# Side-chain replacements in a minibinder against RecX

The target was the regulatory protein RecX from a Nitrospirota bacterium, possibly a single domain of it: MTGSAGNARRYALLLLRYRGRSEKELRERLKKKGYQAEEIETTVAYLIDSGFLDDRALAENLKRQAMANKLLGFEGARRFMQQRGLSKETINETLEYHEDDELHNIGKLIEKKQRSISRYPEPKRTQSLMGSLMRKGYSIALIRKALKNTISDKETEE

The starting design was a 63-residue minibinder: SLREERREVLKEILKKMEEKGMEETEDYKFLKALYDQLKIGGNMIIKESQLEFLKNKLKEVNQ

The predicted pose of the binder on its target:
């Protein structure tokens, strides 16, 4: 009894020492380490009650990392948060789609990539940007909209 | 530093719990594990909500 419960607590705190974690990720890591379900749930419940696990706080932190630092699109940010073990419900409560914000971030990414893409002629320049932005989780339709607003005055003259 | 202050609060709580023979409680076991993890160079951050939890535990132990 004594050694088993103490080991799960110590291992959980070790994992939290490296970074904030979701309840799901922590449960999975404790299960993978070999702790029993009752010990895992006792540990997780105590960590929630003491404020050391907080999925909503983690969601807000991950949203900032995804959108402000990594400049991910909405679907990219959703995927990032889901991979960290946040529930669809928690993600939906935290993350909100705003087309204007998406277009703004695409513009920032285009500016950052100007030097690397300037060596390509069209249509390869546009194809390279498209691929890069899609990897960040922006939709094809939105990328095309951003490119028309930013680059394509000459295309409308044809 | 804030980290050192938090460790000192934990140390005080643990000492009082030991004086009252509370080493077998779930609270003591958790707080002892937490204290051991707050060594120099750790990444764990004690937030305001967690500090309030600790303050409440100190009040419980002092009564």
């Amino acid at each position: 009894m004594t050694g088993s419960a103490g080991n799960a607590r110590r291992y959980a705190l070790l994992l939290l020492r490296y970074r904030g974690r979701s309840e799901k990720e922590l449960r999975e890591r404790l299960k993978k380490k070999g702790y029993q379900a009752e010990e895992i749930e006792t540990t997780v419940a105590y960590l929630i009650d003491s404020g050391f696990l907080d999925d909503r706080a983690l969601a807000e932190n991950l949203k900032r990392q995804a959108m402000a630092n990594k400049l991910l699109g909405f679907e990219g940010a959703r995927r990032f948060m889901q991979q960290r073990g946040l529930s669809k419900e928690t993600i939906n409560e935290t993350l909100e789609y705003h087309e204007d914000d998406e277009l703004h971030n695409i513009g920032k990414l285009i500016e950052k990539k100007q030097r690397s893409i300037s060596r390509y002629p069209e249509p390869k320049r546009t194809q390279s940007l498209m691929g890069s932005l899609m990897r960040k989780g922006y939709s094809i339709a939105l990328i095309r909209k951003a490119l028309k607003n930013t680059i394509s005055d000459k295309e409308t003259e044809e | 530093s804030l980290r050192e202050e938090r460790r000192e609060v934990l140390k005080e709580i643990l000492k009082k719990m030991e004086e009252k023979g509370m080493e077998e409680t779930e609270d003591y076991k958790f707080l002892k594990a937490l204290y051991d993890q707050l060594k120099i160079g750790g990444n764990m951050i004690i937030k305001e909500s967690q500090l309030e939890f600790l303050k409440n535990k100190l009040k419980e132990v002092n009564q």

The site was largely helical, with a hydrophobic patch formed by target residues Leu13, Tyr46, Leu47 and Phe52 and bordered by Arg9, Arg10 and Arg17. The binder covered it with helix 2, helix 3 and the loop between them. Every structure and binding outcome described here was computed, not measured. Each variant was built on the best design so far, called the baseline, and compared with it.

1. Were the binder to take on D27I, the predicted result would be a loss of binding. Asp27, on binder helix 2, had rested against target Tyr46 and hydrogen-bonded to it. An isoleucine side chain cannot make that bond, which may explain the loss, although the variant could not be placed reliably on the target. The starting design remained the baseline.

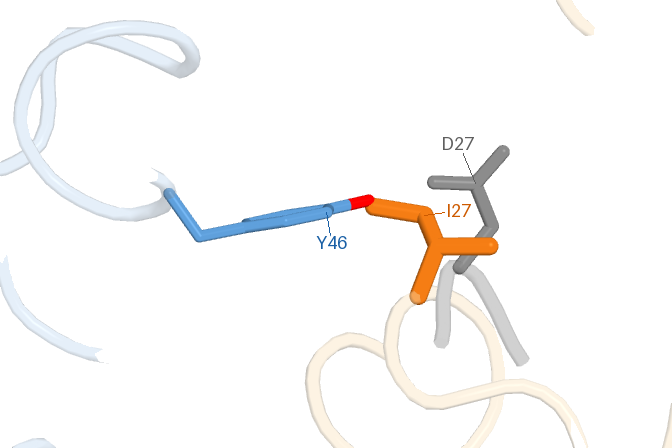
D27I laid onto the earlier pose beside target Tyr46, with the old side chain gray, the new one orange and the target's residues blue. Here and below, any dashes link polar atoms that lie close in one sampled model; the text counts only contacts that most of the models share.

2. The L31F variant was expected to bind more tightly than the baseline, and took its place. Leu31 on binder helix 2 had made no steady target contact, and phenylalanine only grazed target Tyr46, but the pose shifted. Binder Glu26 moved its salt bridge from target Arg9 to Arg10, binder Asp27 left target Tyr46 to pair with Arg9, and binder Gln37 reached target Arg17. The gain probably owed more to this reseating than to the ring's own contact.

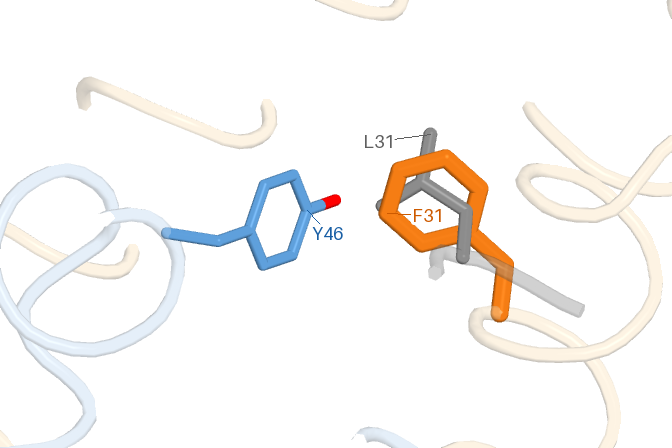
L31F beside target Tyr46.

3. Judged against the baseline, F53Y weakened predicted binding and was dropped. Phe53 on binder helix 3 had lain against target Tyr46 and Ser50. Tyrosine kept both contacts and added a hydrogen bond to Tyr46, so the contacts alone did not explain the loss. Possibly the new bond failed to repay the cost of stripping water from the hydroxyl.

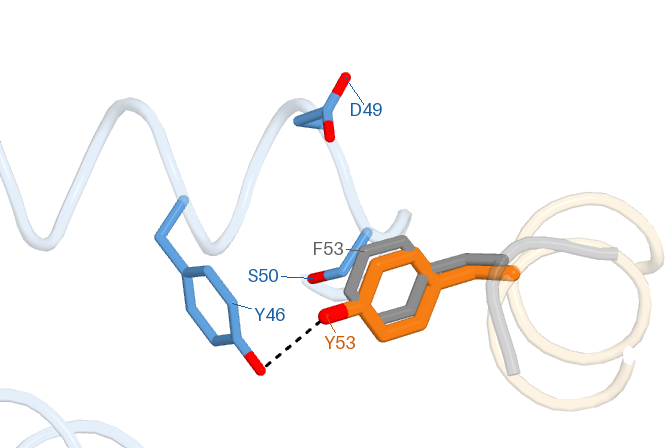
F53Y with target Tyr46, Asp49 and Ser50.

4. With M44L, the computed result was a loss of binding. In the shifted pose, Met44 in the binder's loop had nestled against target Leu16 and Phe52. The leucine variant gave no trustworthy pose, so I could only infer that a flexible, unbranched chain suited this spot better than a branched one. Methionine stayed.

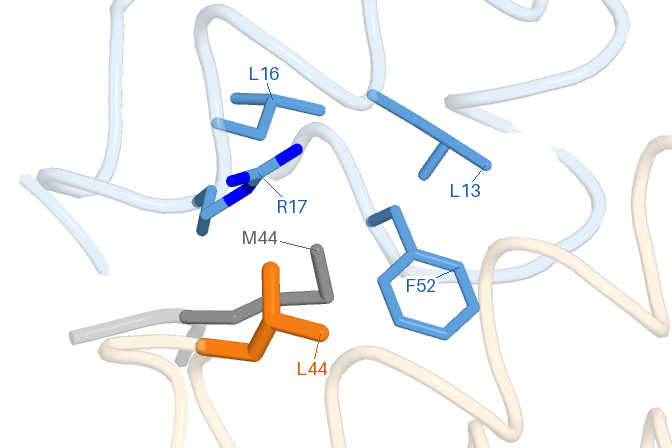
M44L among target Leu13, Leu16, Arg17 and Phe52.

5. The F30I variant was predicted to bind far less tightly than the baseline. From binder helix 2, Phe30 had spanned target Arg9, Leu13, Tyr46 and Leu47, bridging two helical stretches of the site. Isoleucine is hydrophobic too, but presumably lacked the reach and flat face needed there. The complex could not be modelled with confidence, and the variant was discarded.

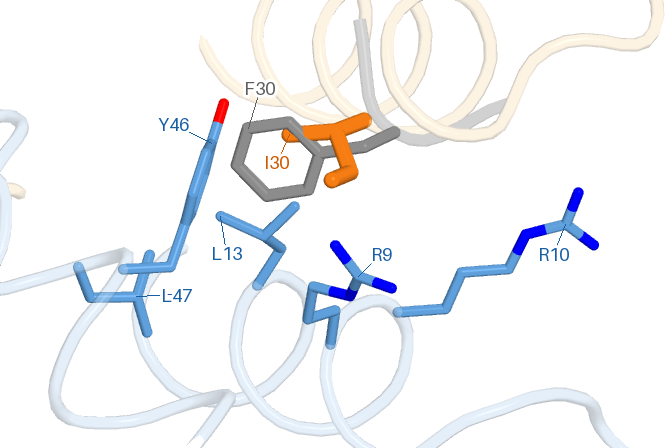
F30I with target Arg9, Arg10, Leu13, Tyr46 and Leu47.

6. Set against the baseline, F30N+A33E greatly diminished modelled binding and was not kept. Asparagine replaced the ring that had covered target Arg9, Leu13, Tyr46 and Leu47, while glutamate replaced an alanine touching target Arg10. A salt bridge to that arginine was conceivable, but no dependable pose emerged to show one. Losing the ring was the likelier cause, given F30I, though the two replacements were not separated.

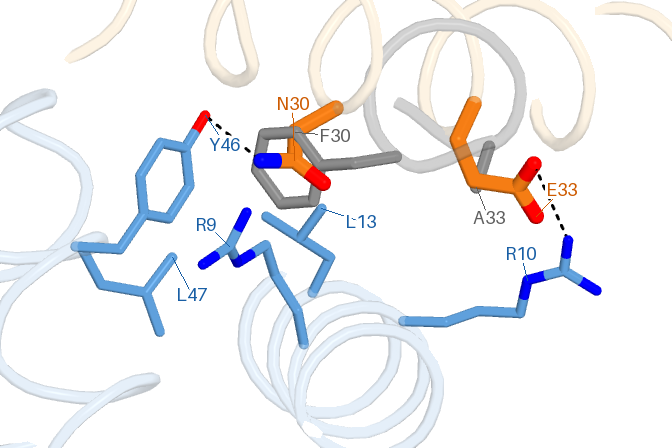
F30N+A33E with target Arg9, Arg10, Leu13, Tyr46 and Leu47.

7. When the binder took on N43Y+Q50V, predicted binding fell, and the baseline stood. Asn43 in the binder's loop had made a backbone-to-backbone hydrogen bond with target Arg17 and also bonded to the backbone of target Tyr18; tyrosine merely brushed Arg17. On binder helix 3, Val50 still touched target Gly51 and Phe52 but lacked glutamine's bond to the Gly51 backbone. Either loss could have mattered, and a new contact between binder Glu26 and target Gly6 evidently did not compensate.

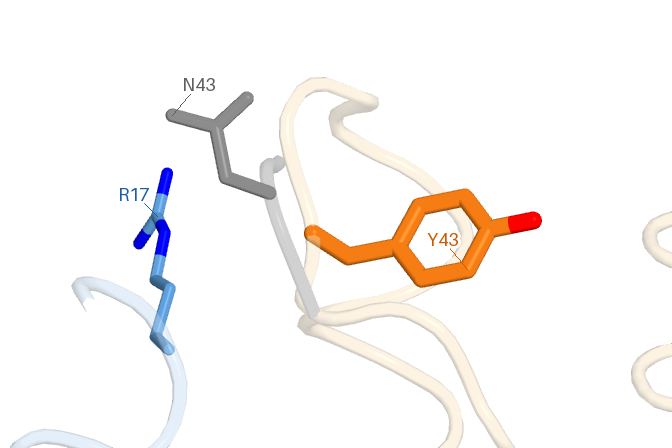
N43Y near target Arg17, with the old binder laid onto the new pose.

8. The K47I variant was expected to bind about as well as the baseline. Lys47 in the binder's loop had leaned on target Asp54 and formed a salt bridge with it. Isoleucine gave up the charge but touched target Gly51 as well as Asp54, and binder Phe30 picked up target Phe52. The added packing may have offset the lost bridge. With no clear gain, lysine was retained.

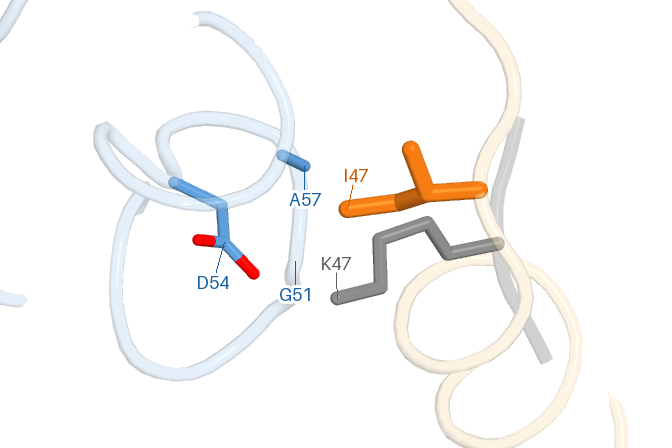
K47I with target Gly51, Asp54 and Ala57.

9. Compared with the baseline, A33L+Q37I conferred a large improvement in predicted binding, and both replacements were carried forward. On binder helix 2, Ala33 had reached only target Arg10, whereas leucine also covered Leu13 and Leu14. A turn along, binder Ile37 kept glutamine's contacts with target Leu13 and Arg17 but let go of Leu14. Together they presented a more hydrophobic face to the target's leucines, a plausible source of the gain, though neither could be credited alone.

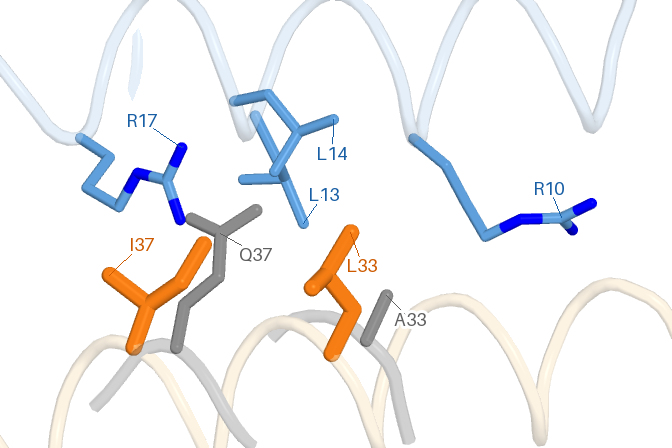
A33L+Q37I with target Arg10, Leu13, Leu14 and Arg17.

10. When this new baseline took on K47I, the computed result was weaker binding, so lysine stayed. Isoleucine again traded the salt bridge to target Asp54 for contact with Gly51. This time binder Ile45 gained target Gly20 and Asn61, while binder Asn43 lost its hydrogen bond to the backbone of target Tyr18. That loss may have tipped the balance, making a replacement that was neutral in one background costly in another.

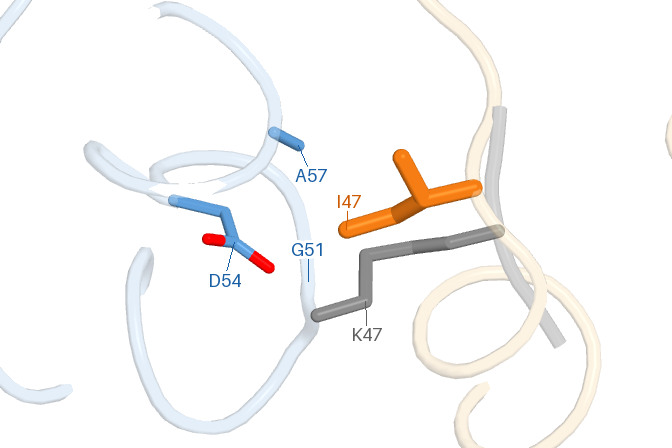
K47I beside target Gly51, Asp54 and Ala57.

11. The R6M variant was predicted to bind more tightly and became the baseline. Arg6 on binder helix 1 had scarcely reached target Phe52, whereas methionine settled against the ring. An uncharged, flexible side chain probably suited that aromatic surface better. Binder Met44 also gained target Leu13, and binder Ile45 gained target Gly20. The improvement came even though binder Lys29 now sat near the like charge of target Arg10.

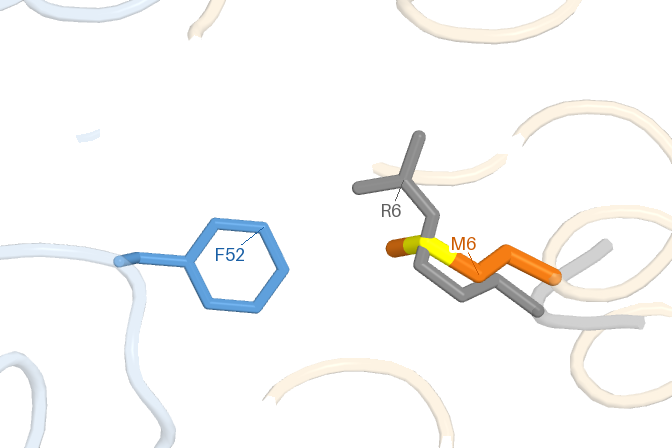
R6M beside target Phe52.

12. Judged against the baseline, I37E diminished modelled binding and was set aside. Binder Ile37 had lain across target Leu13 and Arg17. Glutamate stayed against Arg17 and formed a salt bridge with it, but lost Leu13. Hydrophobic cover of that leucine seemed to be worth more than an ion pair, which must compete with water.

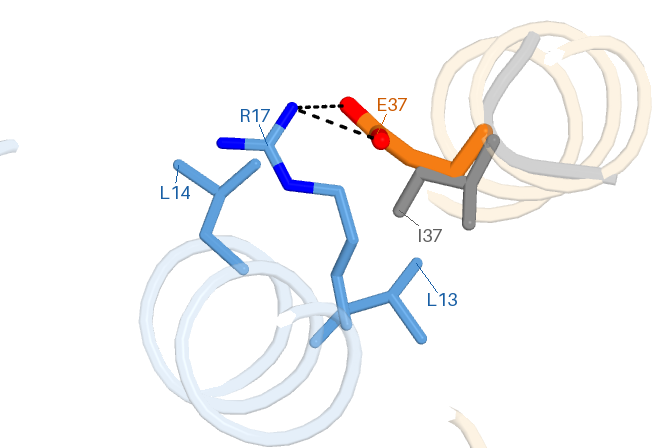
I37E with target Leu13, Leu14 and Arg17.

13. Were the binder to adopt L33I+L34F, the predicted result would be a large loss of binding. On binder helix 2, Ile33 kept target Arg10 and Leu13 but lost Leu14, while Phe34 kept target Phe52 but lost Leu13. Binder Phe30 gained target Phe52 as binder Met6 and Gln50 lost it, and binder Lys47 lost its bond to the target Gly51 backbone. The new shapes apparently disturbed a close fit, though the blame could not be divided. Both leucines were kept.

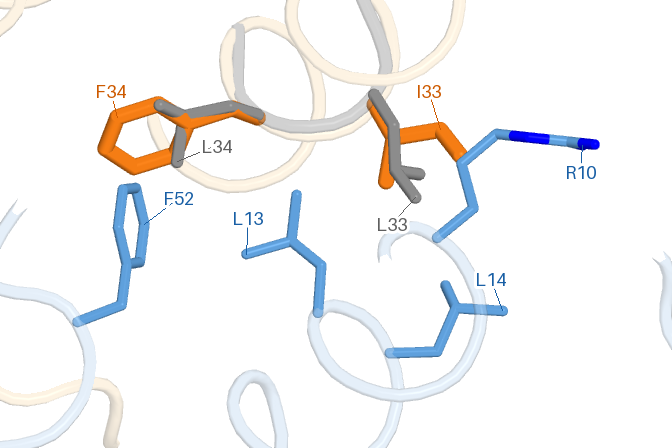
L33I+L34F with target Arg10, Leu13, Leu14 and Phe52.

14. The L33M+F53V variant was expected to bind far less tightly than the baseline and was dropped. Binder Met33 preserved leucine's contacts with target Arg10, Leu13 and Leu14. Binder Val53, much shorter than phenylalanine, held target Ser50 but no longer reached Tyr46, and binder Lys47 came away from target Ala57. The contacts pointed toward the valine, although this pair alone could not establish that.

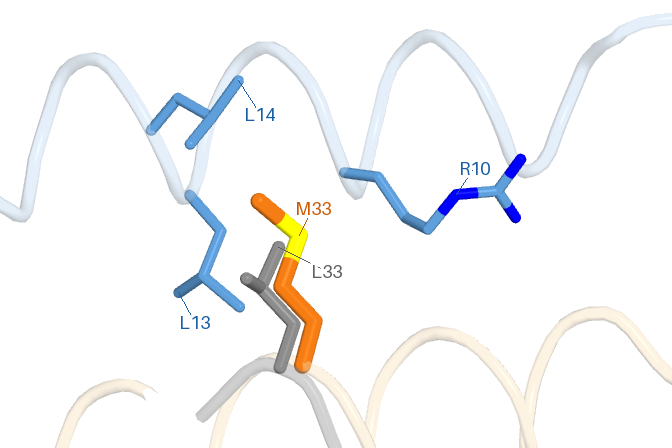
L33M with target Arg10, Leu13 and Leu14.

15. Relative to the baseline, L33M alone made essentially no difference to predicted binding. Methionine covered target Arg10, Leu13 and Leu14 just as leucine had, suggesting that either hydrophobic chain had enough reach. This implicated F53V in the preceding loss. The baseline kept its leucine.

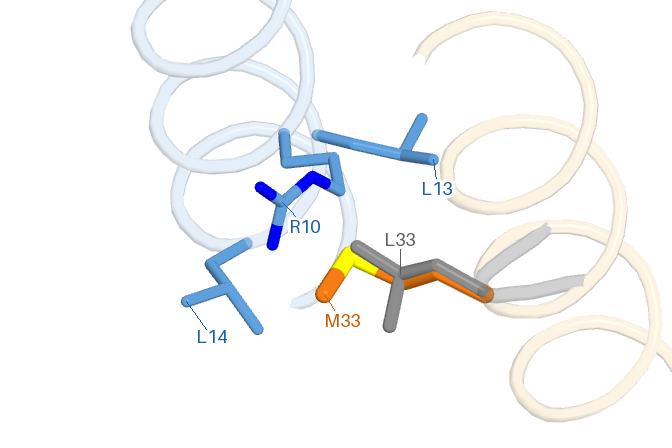
L33M beside target Arg10, Leu13 and Leu14.

16. With I45L+F53Y, the computed result was no appreciable change in binding, and neither was adopted. In the binder's loop, Leu45 kept target Leu58 and Asn61 and exchanged Gly20 for Ala57. Binder Tyr53 again lay against target Tyr46 and Ser50 and hydrogen-bonded to Tyr46. Since F53Y alone had been unfavorable earlier, either the leucine compensated or the newer background tolerated the hydroxyl; I could not tell which.

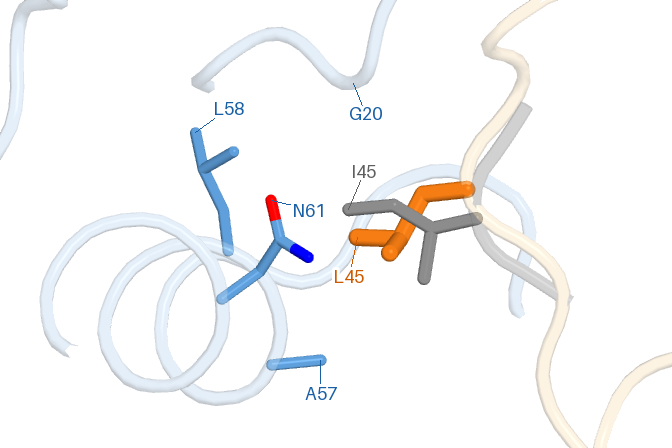
I45L among target Gly20, Ala57, Leu58 and Asn61.

17. The F53T variant was predicted to bind much more weakly than the baseline and was discarded. Like valine, threonine touched target Ser50 but fell short of Tyr46. Binder Met44 also lost target Leu13, and binder Lys47 lost both target Ala57 and its bond to the Gly51 backbone. The aromatic ring therefore seemed to help seat the neighboring loop as well as helix 3.

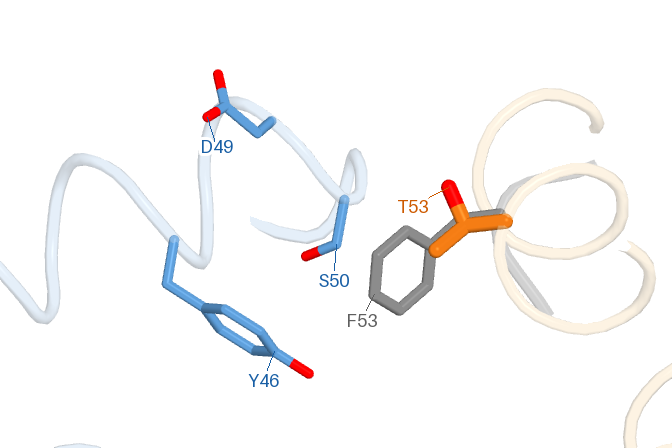
F53T with target Tyr46, Asp49 and Ser50.

18. Judged against the baseline, F30R sharply reduced predicted binding and was not kept. The binder's position became too uncertain to read new contacts. Arginine would have brought a positive charge to where the ring had met target Leu13, Tyr46 and Leu47, right beside target Arg9. Charge burial and repulsion were both plausible, but loss of the ring was what every replacement at this position shared.

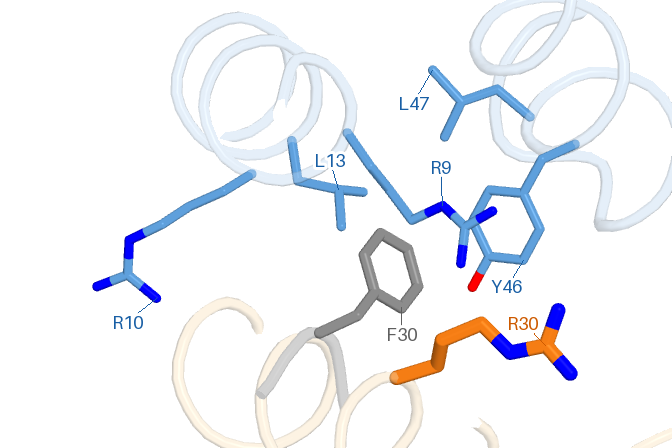
F30R with target Arg9, Arg10, Leu13, Tyr46 and Leu47.

The best design overall was variant 11, carrying R6M+L31F+A33L+Q37I, and it was predicted to bind far better than the start, with a confidently modelled interface. Its sequence was: SLREEMREVLKEILKKMEEKGMEETEDYKFFKLLYDILKIGGNMIIKESQLEFLKNKLKEVNQ

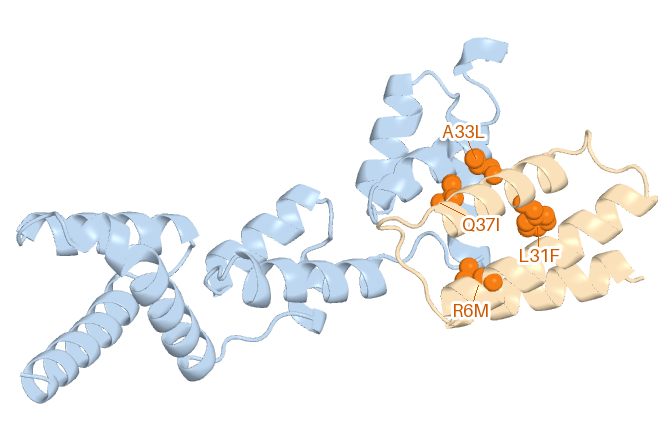
The whole final complex, with the target pale blue, the binder pale orange and the side chains that differ from the start as orange spheres.

The predictions favored a closely fitted hydrophobic face anchored by two aromatic binder residues: Phe30 between target Leu13 and Tyr46, and Phe53 against target Tyr46 and Ser50. Around them, the preferred binder had leucine or methionine at 33 and isoleucine at 37 over target Leu13, with its own Leu34, Met6 and Met44 gathered on target Phe52. Phenylalanine at binder position 31 helped, apparently by adjusting the pose.

At the rim, the favored design paired binder Glu26, Asp27 and Lys47 with target Arg10, Arg9 and Asp54, respectively, and kept binder Gln50 bonded to the target Gly51 backbone. The predictions argued most strongly against removing either aromatic anchor or reshaping the binder's Leu33 and Leu34 together. They also disfavored giving up the hydrogen bonds of binder Asn43 and Gln50 together, putting leucine at 44, or trading hydrophobic contact at 37 for a salt bridge.